The target was a DUF2141 domain-containing protein from Alphaproteobacteria.

Target sequence: MLANAATIPSTPDLGKAEGRCRPDEAGSSFEVQVKGLKDRIGTLKLEVYPANNTDFLADDNVLVSAGKTFRRVEVPVPASGPVRLCVRVPGPGDYAVSLLHDRDGNRKFGWRIDGIGFAGNPRLGFSKPSAEKASASVGSGPKTISIVMNYRRGLGVAPLASK

Starting nanobody, numbered sequentially along its chain: EVQLVESGGGLVQPGGSLTLSCAASGFTISDYIMAWYRQAPGKKRELVAYIDEEGDTEYMKSVKGRFTISRDNAKNSVYLQMNSLRAEDTAVYYCAAKENILSDAYWGQGTLVTVSS

Here is the predicted structure of the unmutated complex.
Amino acid sequence: MLANAATIPSTPDLGKAEGRCRPDEAGSSFEVQVKGLKDRIGTLKLEVYPANNTDFLADDNVLVSAGKTFRRVEVPVPASGPVRLCVRVPGPGDYAVSLLHDRDGNRKFGWRIDGIGFAGNPRLGFSKPSAEKASASVGSGPKTISIVMNYRRGLGVAPLASK
Amino acid sequence: EVQLVESGGGLVQPGGSLTLSCAASGFTISDYIMAWYRQAPGKKRELVAYIDEEGDTEYMKSVKGRFTISRDNAKNSVYLQMNSLRAEDTAVYYCAAKENILSDAYWGQGTLVTVSS
Repeated sequence: MLANAATIPSTPDLGKAEGRCRPDEAGSSFEVQVKGLKDRIGTLKLEVYPANNTDFLADDNVLVSAGKTFRRVEVPVPASGPVRLCVRVPGPGDYAVSLLHDRDGNRKFGWRIDGIGFAGNPRLGFSKPSAEKASASVGSGPKTISIVMNYRRGLGVAPLASK
Repeated sequence: EVQLVESGGGLVQPGGSLTLSCAASGFTISDYIMAWYRQAPGKKRELVAYIDEEGDTEYMKSVKGRFTISRDNAKNSVYLQMNSLRAEDTAVYYCAAKENILSDAYWGQGTLVTVSS
């Protein structure tokens, strides 16, 4: 057996089928309440990773090819009202969760104009957080978490209303 | 083979000036955020200033108005002009390159700046 199996191509749809919540989802899942959006343009991309520093923010195709957790939900920002996203996870456990506010459509974090947030709402400044600080726990049913978005401010990124 | 090499450090009196240079090789800085960090003895490394790929700059509060970061993409180099130097500016200064603020940085080896009477 090869130690390094060929990886599949990275595509926008990786992790979406597995991450899609069912109506009235009752299994292990996050309901993410999005706070502190700068505006309502563009899209939101929620991603779920294993809760360790090696796998956190790793390439989607690498994770999927290795049989590791990766989930994705991608939606336009709603024009008004509360912003909530639902993502299914494989089961009870800890997961790192990121949320991109992609304001320019490139599906990457462009720090000049895009927003970024993580479960646990860690302070970011000029670096990524550790997986532990960007993770949340879930049991056998839905877990509500809040993610506060960060945008370019001064020497790094921070919430628009940070102190 | 990626390298960042700082130069221009030295001993200077308070109120003096120095220009630090950072020459990059093995990659092209044009699409990178370039930054200067410093680390004083017994302290954590801290971000001093950055200049993004569009030329926009930001500075830590204590150096704003005294330090100027600039980039020359044609020479693949970044500079830090340090004026009105103070004893608290004494540190090893490091050049860094990041693809974005969430990326790991490429680091230079550092250049020592000592501000002393």

Every structure, and every judgment of whether binding rose, fell or held, was computed rather than measured.

The first design carried Y50I, in the binder's CDR2. The tyrosine had rested against target W111, F126 and L155 and hydrogen-bonded to the backbone of G154. In this variant, predicted recognition of the target was poorer than in the starting design. The isoleucine kept only L155, which suggested that a shorter, purely nonpolar side chain gave up too much. The starting sequence remained the working design.

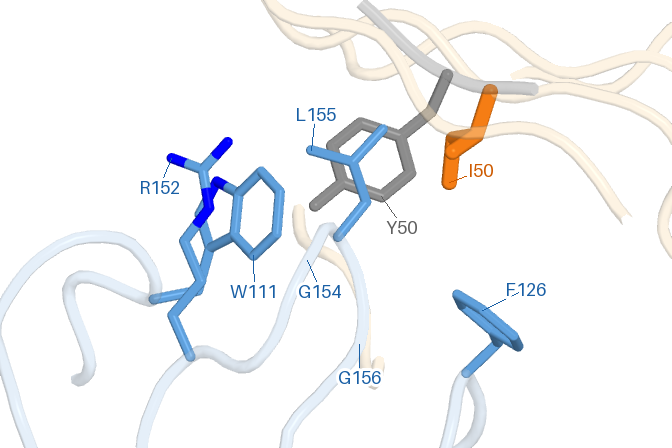
Y50I near target W111, F126, G154 and L155, with the old side chain gray, the new one orange and target residues blue. Throughout, dashed lines are the polar contacts of just the one model drawn; the text goes by what most predictions agree on, which may be fewer bonds.

Next came Y59E, at a CDR2 tyrosine that only grazed target L155. It made little difference to predicted binding and was not kept. The glutamate grazed L155 too, so this position probably lay at the margin of the interface.

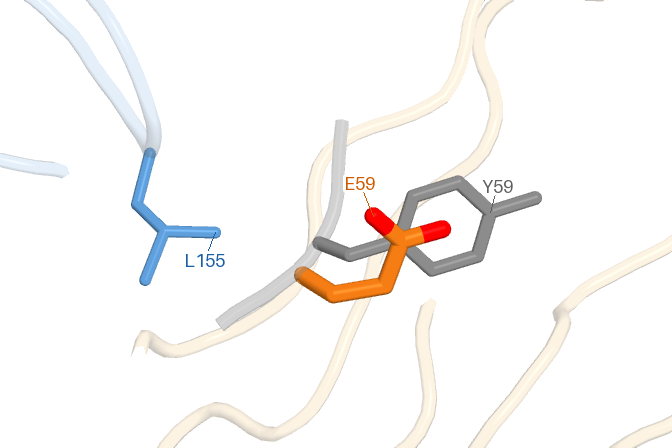
Y59E beside target L155.

Y50N returned to the tyrosine that touched target W111, F126 and L155 and bonded to G154. The computed verdict on binding: improved. The asparagine lay against F126 and hydrogen-bonded to the backbone of L155. Unlike isoleucine, an amide can partner exposed backbone, and it may have fitted that role better than the bulky tyrosine. Y50N entered the working design.

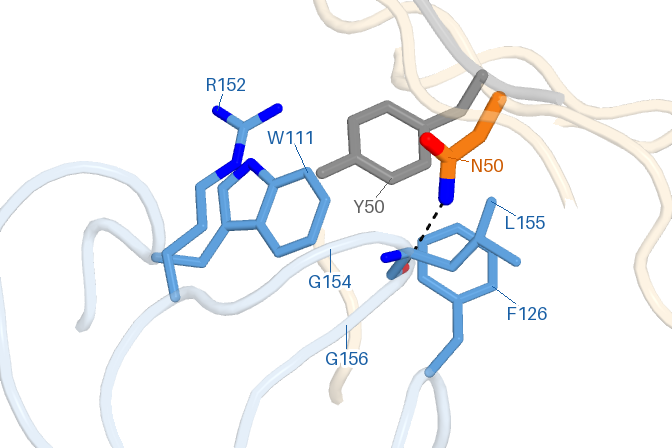
Y50N among target W111, F126, G154 and L155.

On that background, I101N changed a CDR3 isoleucine that nestled among target F109, W111, F126 and V157 and shared a backbone hydrogen bond with K128. With this edit applied, contact with the target was expected to weaken sharply. The binder could no longer be placed reliably, leaving no new contacts to read. A polar amide presumably suited those nonpolar surroundings poorly, and I101 stayed.

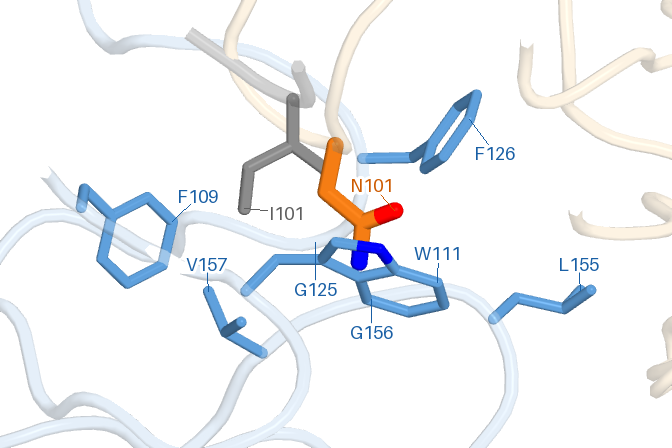
I101N with target F109, W111, F126 and V157.

K98Q replaced a CDR3 lysine that both leaned on target F126 and hydrogen-bonded to its backbone. In this variant, modelled recognition was far poorer than in the working design. The glutamine scarcely reached F126, and binder I33 lost its contact there as well. The shorter, neutral side chain apparently could do neither of the lysine's jobs.

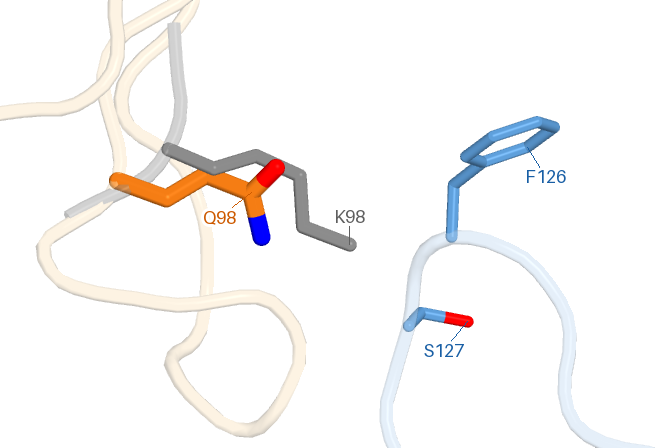
K98Q beside target F126 and S127.

Then came Y59D, at the tyrosine that skimmed target L155. It hurt predicted binding and was dropped. The aspartate still skimmed L155, while elsewhere binder I101 lost its backbone hydrogen bond with target K128. The local contacts did not explain why aspartate cost something when glutamate, on the earlier background, had not.

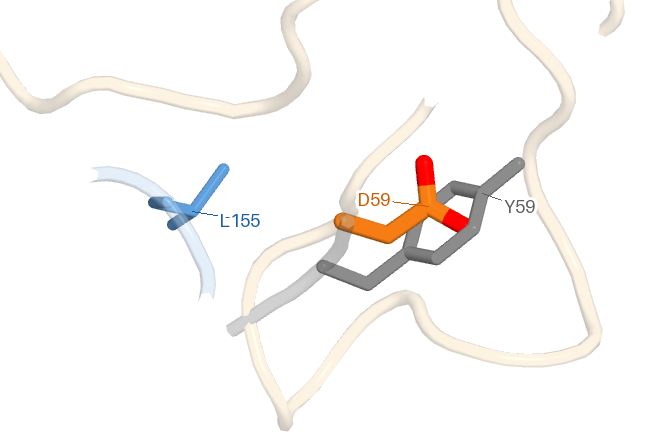
Y59D beside target L155.

K98S put a small hydroxyl side chain in place of the lysine that held target F126 by packing and a hydrogen bond. The computed verdict on binding: much worsened. The serine touched F126 without the bond, and binder L47 and N50 came away from that residue. New contacts from binder S103 to target K128 and binder A105 to F126 evidently did not compensate. Serine was probably too short to reach the backbone.

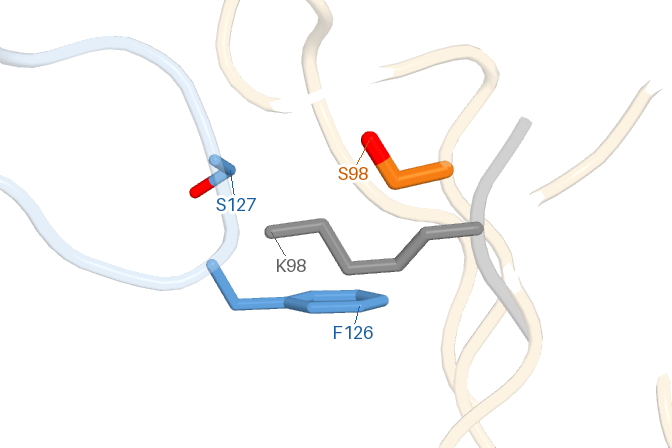
K98S near target F126 and S127.

In CDR1, I33L altered an isoleucine that touched both target W111 and F126. With this edit, the hold on the target was predicted to weaken greatly. The leucine kept only W111. Binder N50 also lost F126, and binder I101 lost its backbone bond with target K128. Since the two side chains are alike in size and greasiness, the position of the branch seemed to matter, and I33 stayed.

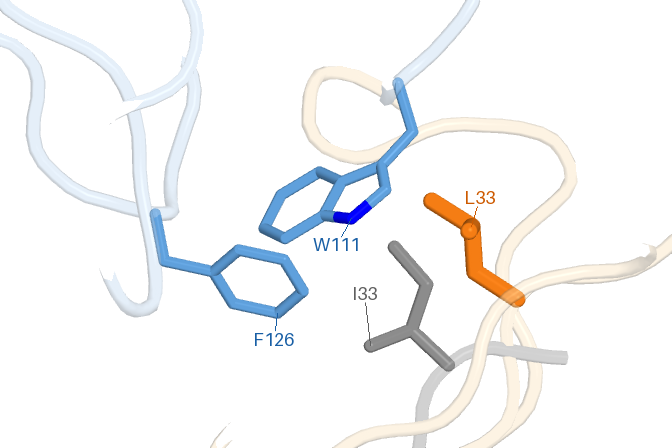
I33L with target W111 and F126.

K98R kept the positive charge of the lysine that lay along target F126 and bonded to its backbone. Predicted recognition in this variant was far poorer than in the working design. The arginine made the hydrogen bond but not the packing. Binder I33 lost F126, and binder L47 and N50 lost contacts with target L155, although new ones appeared elsewhere. Charge alone was apparently insufficient, and the broad guanidinium group may have unsettled its neighbors.

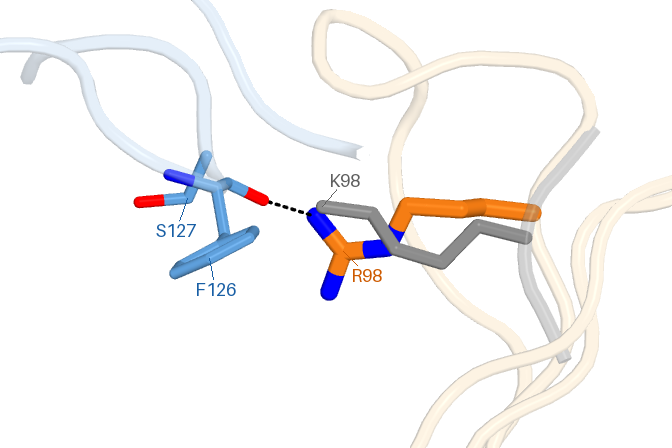
K98R beside target F126 and S127.

That brought us to E58A, at a CDR2 glutamate lying against target G154 and L155. It helped predicted binding. The alanine kept both contacts, while binder E54 lost a salt bridge with target R112. The glutamate had shown no charged partner, so a methyl group may have supplied the useful packing without the cost of drawing a carboxylate out of water. E58A joined Y50N in the working design.

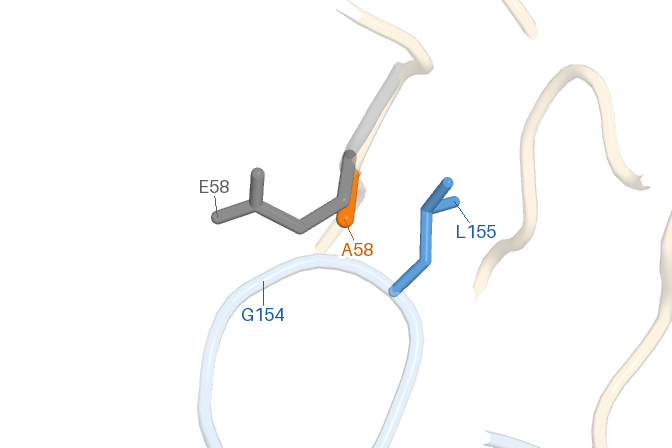
E58A against target G154 and L155.

D52A removed a CDR2 aspartate that touched target W111 and formed salt bridges with R112 and R152. The computed verdict on binding: worsened. The alanine retained W111 but neither bridge. Binder D56 also lost its bridge to R112, though binder E54 regained one. An acid placed to engage both arginines seemed hard to replace, and D52 stayed.

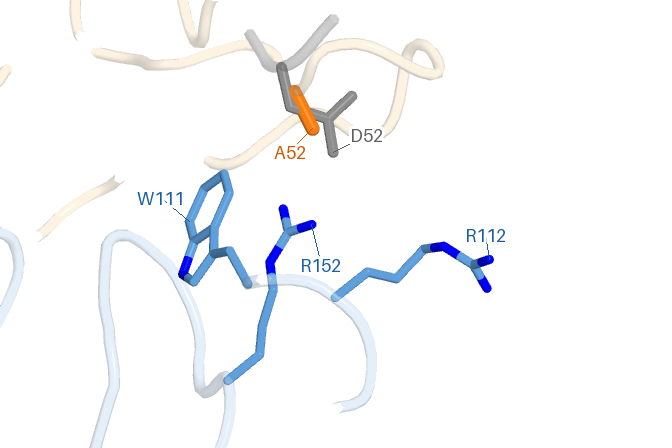
D52A with target W111, R112 and R152.

Two residues along, E54L replaced a glutamate that rested against target R112. With the edit applied, binding was expected to persist about unchanged. The leucine rested on R112 as well, suggesting that this contact did not need a negative charge. The edit was not carried forward.

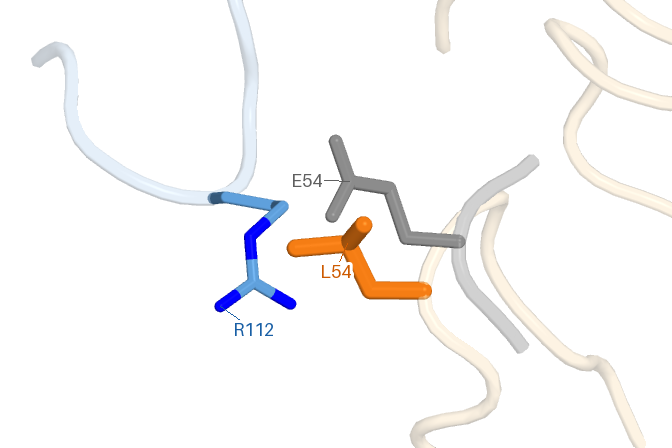
E54L beside target R112.

Back in CDR3, L102K changed a leucine surrounded by target L57, F109, I116, F118 and K128. In this variant, computed recognition fell far below that of the working design. The lysine found a salt bridge with target E47 but kept only L57 of the old partners. Among other shifts, binder N50 lost target F126 and binder D52 lost its bridge to target R112. One new ion pair probably could not repay so much lost hydrophobic packing.

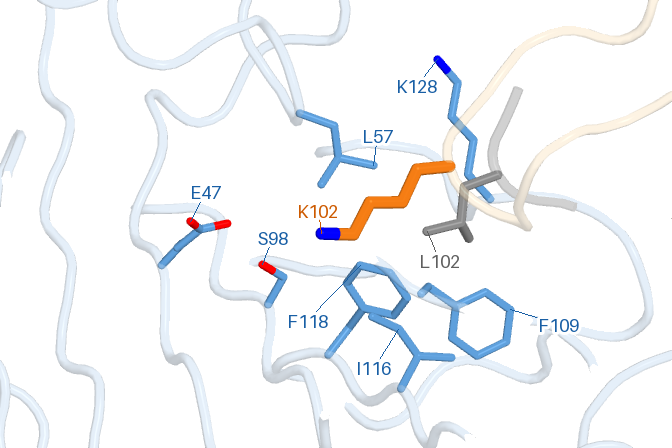
L102K among target E47, L57, F109, I116, F118 and K128.

Next was E54R, which reversed the charge of the glutamate lying against target R112. It left predicted binding essentially where it was, and was not adopted. The arginine still touched R112 despite bringing like charges close. Perhaps the site was open enough for water to screen them, which would fit its tolerance of acidic, nonpolar and basic residues.

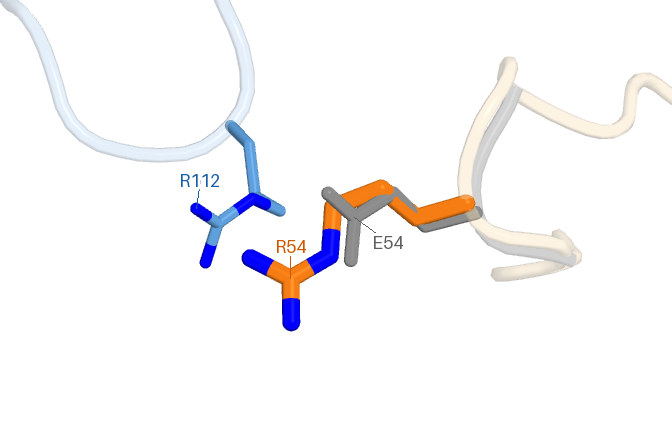
E54R beside target R112.

D104E lengthened a CDR3 aspartate that formed a salt bridge with target K128. The computed verdict on binding: steady. The glutamate only brushed K128, so that bridge probably contributed little. The working design kept D104.

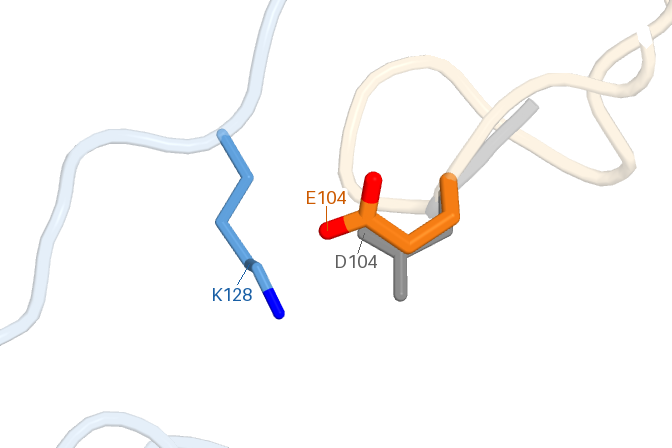
D104E near target K128.

Y59L put an aliphatic side chain where the tyrosine made glancing contact with target L155. With this edit, contact with the target was predicted to stay much the same. The leucine hardly met L155 either, consistent with a peripheral position, and the edit was left out.

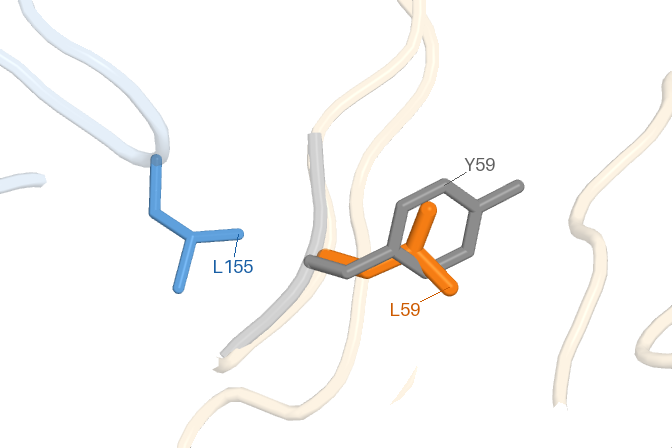
Y59L beside target L155.

K98N substituted a short amide for the lysine that pressed on target F126 and bonded to its backbone. Modelled recognition in this variant was far poorer than in the working design. The asparagine touched F126 but made no hydrogen bond to it. Taken with glutamine, serine and arginine, this suggested that lysine was favored for supplying both interactions at once.

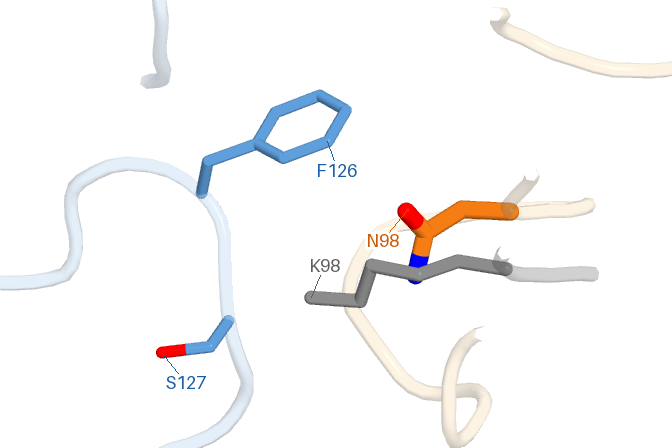
K98N near target F126 and S127.

The best design overall therefore carried Y50N and E58A. Its predicted binding was far better than that of the starting nanobody, and its interface was modelled with confidence.

Final sequence: EVQLVESGGGLVQPGGSLTLSCAASGFTISDYIMAWYRQAPGKKRELVANIDEEGDTAYMKSVKGRFTISRDNAKNSVYLQMNSLRAEDTAVYYCAAKENILSDAYWGQGTLVTVSS

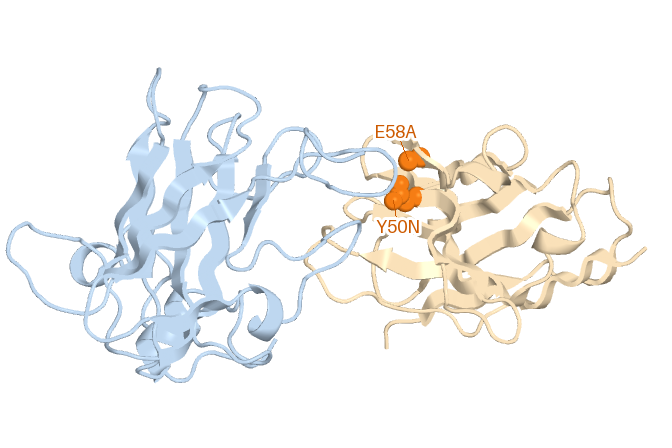
The final complex, with the target pale blue, the binder pale orange and the side chains changed by Y50N and E58A as orange spheres.

So what did this target want from a binder? The predictions favored closely fitted nonpolar side chains on its aromatic residues: binder I33 and I101 against target W111 and F126, and binder L102 against target F109, I116 and F118. Framework residues Y37 and L47 of the binder also met F126, but were never edited. At binder position 98, only lysine, of the residues tried, both lay against F126 and bonded to its backbone.

In CDR2, the predictions favored a compact hydrogen-bonding asparagine at 50, an aspartate at 52 facing target R112 and R152, and a small, neutral alanine at 58. Binder positions 54 and 104 tolerated the edits tried, and 59 accepted glutamate or leucine, though not aspartate.

They argued against polar or charged side chains at binder 101 and 102, isoleucine at 50, and removing the acid at 52. Even swaps that looked conservative, I33L and K98R, carried a large predicted cost where the binder closed around target F126.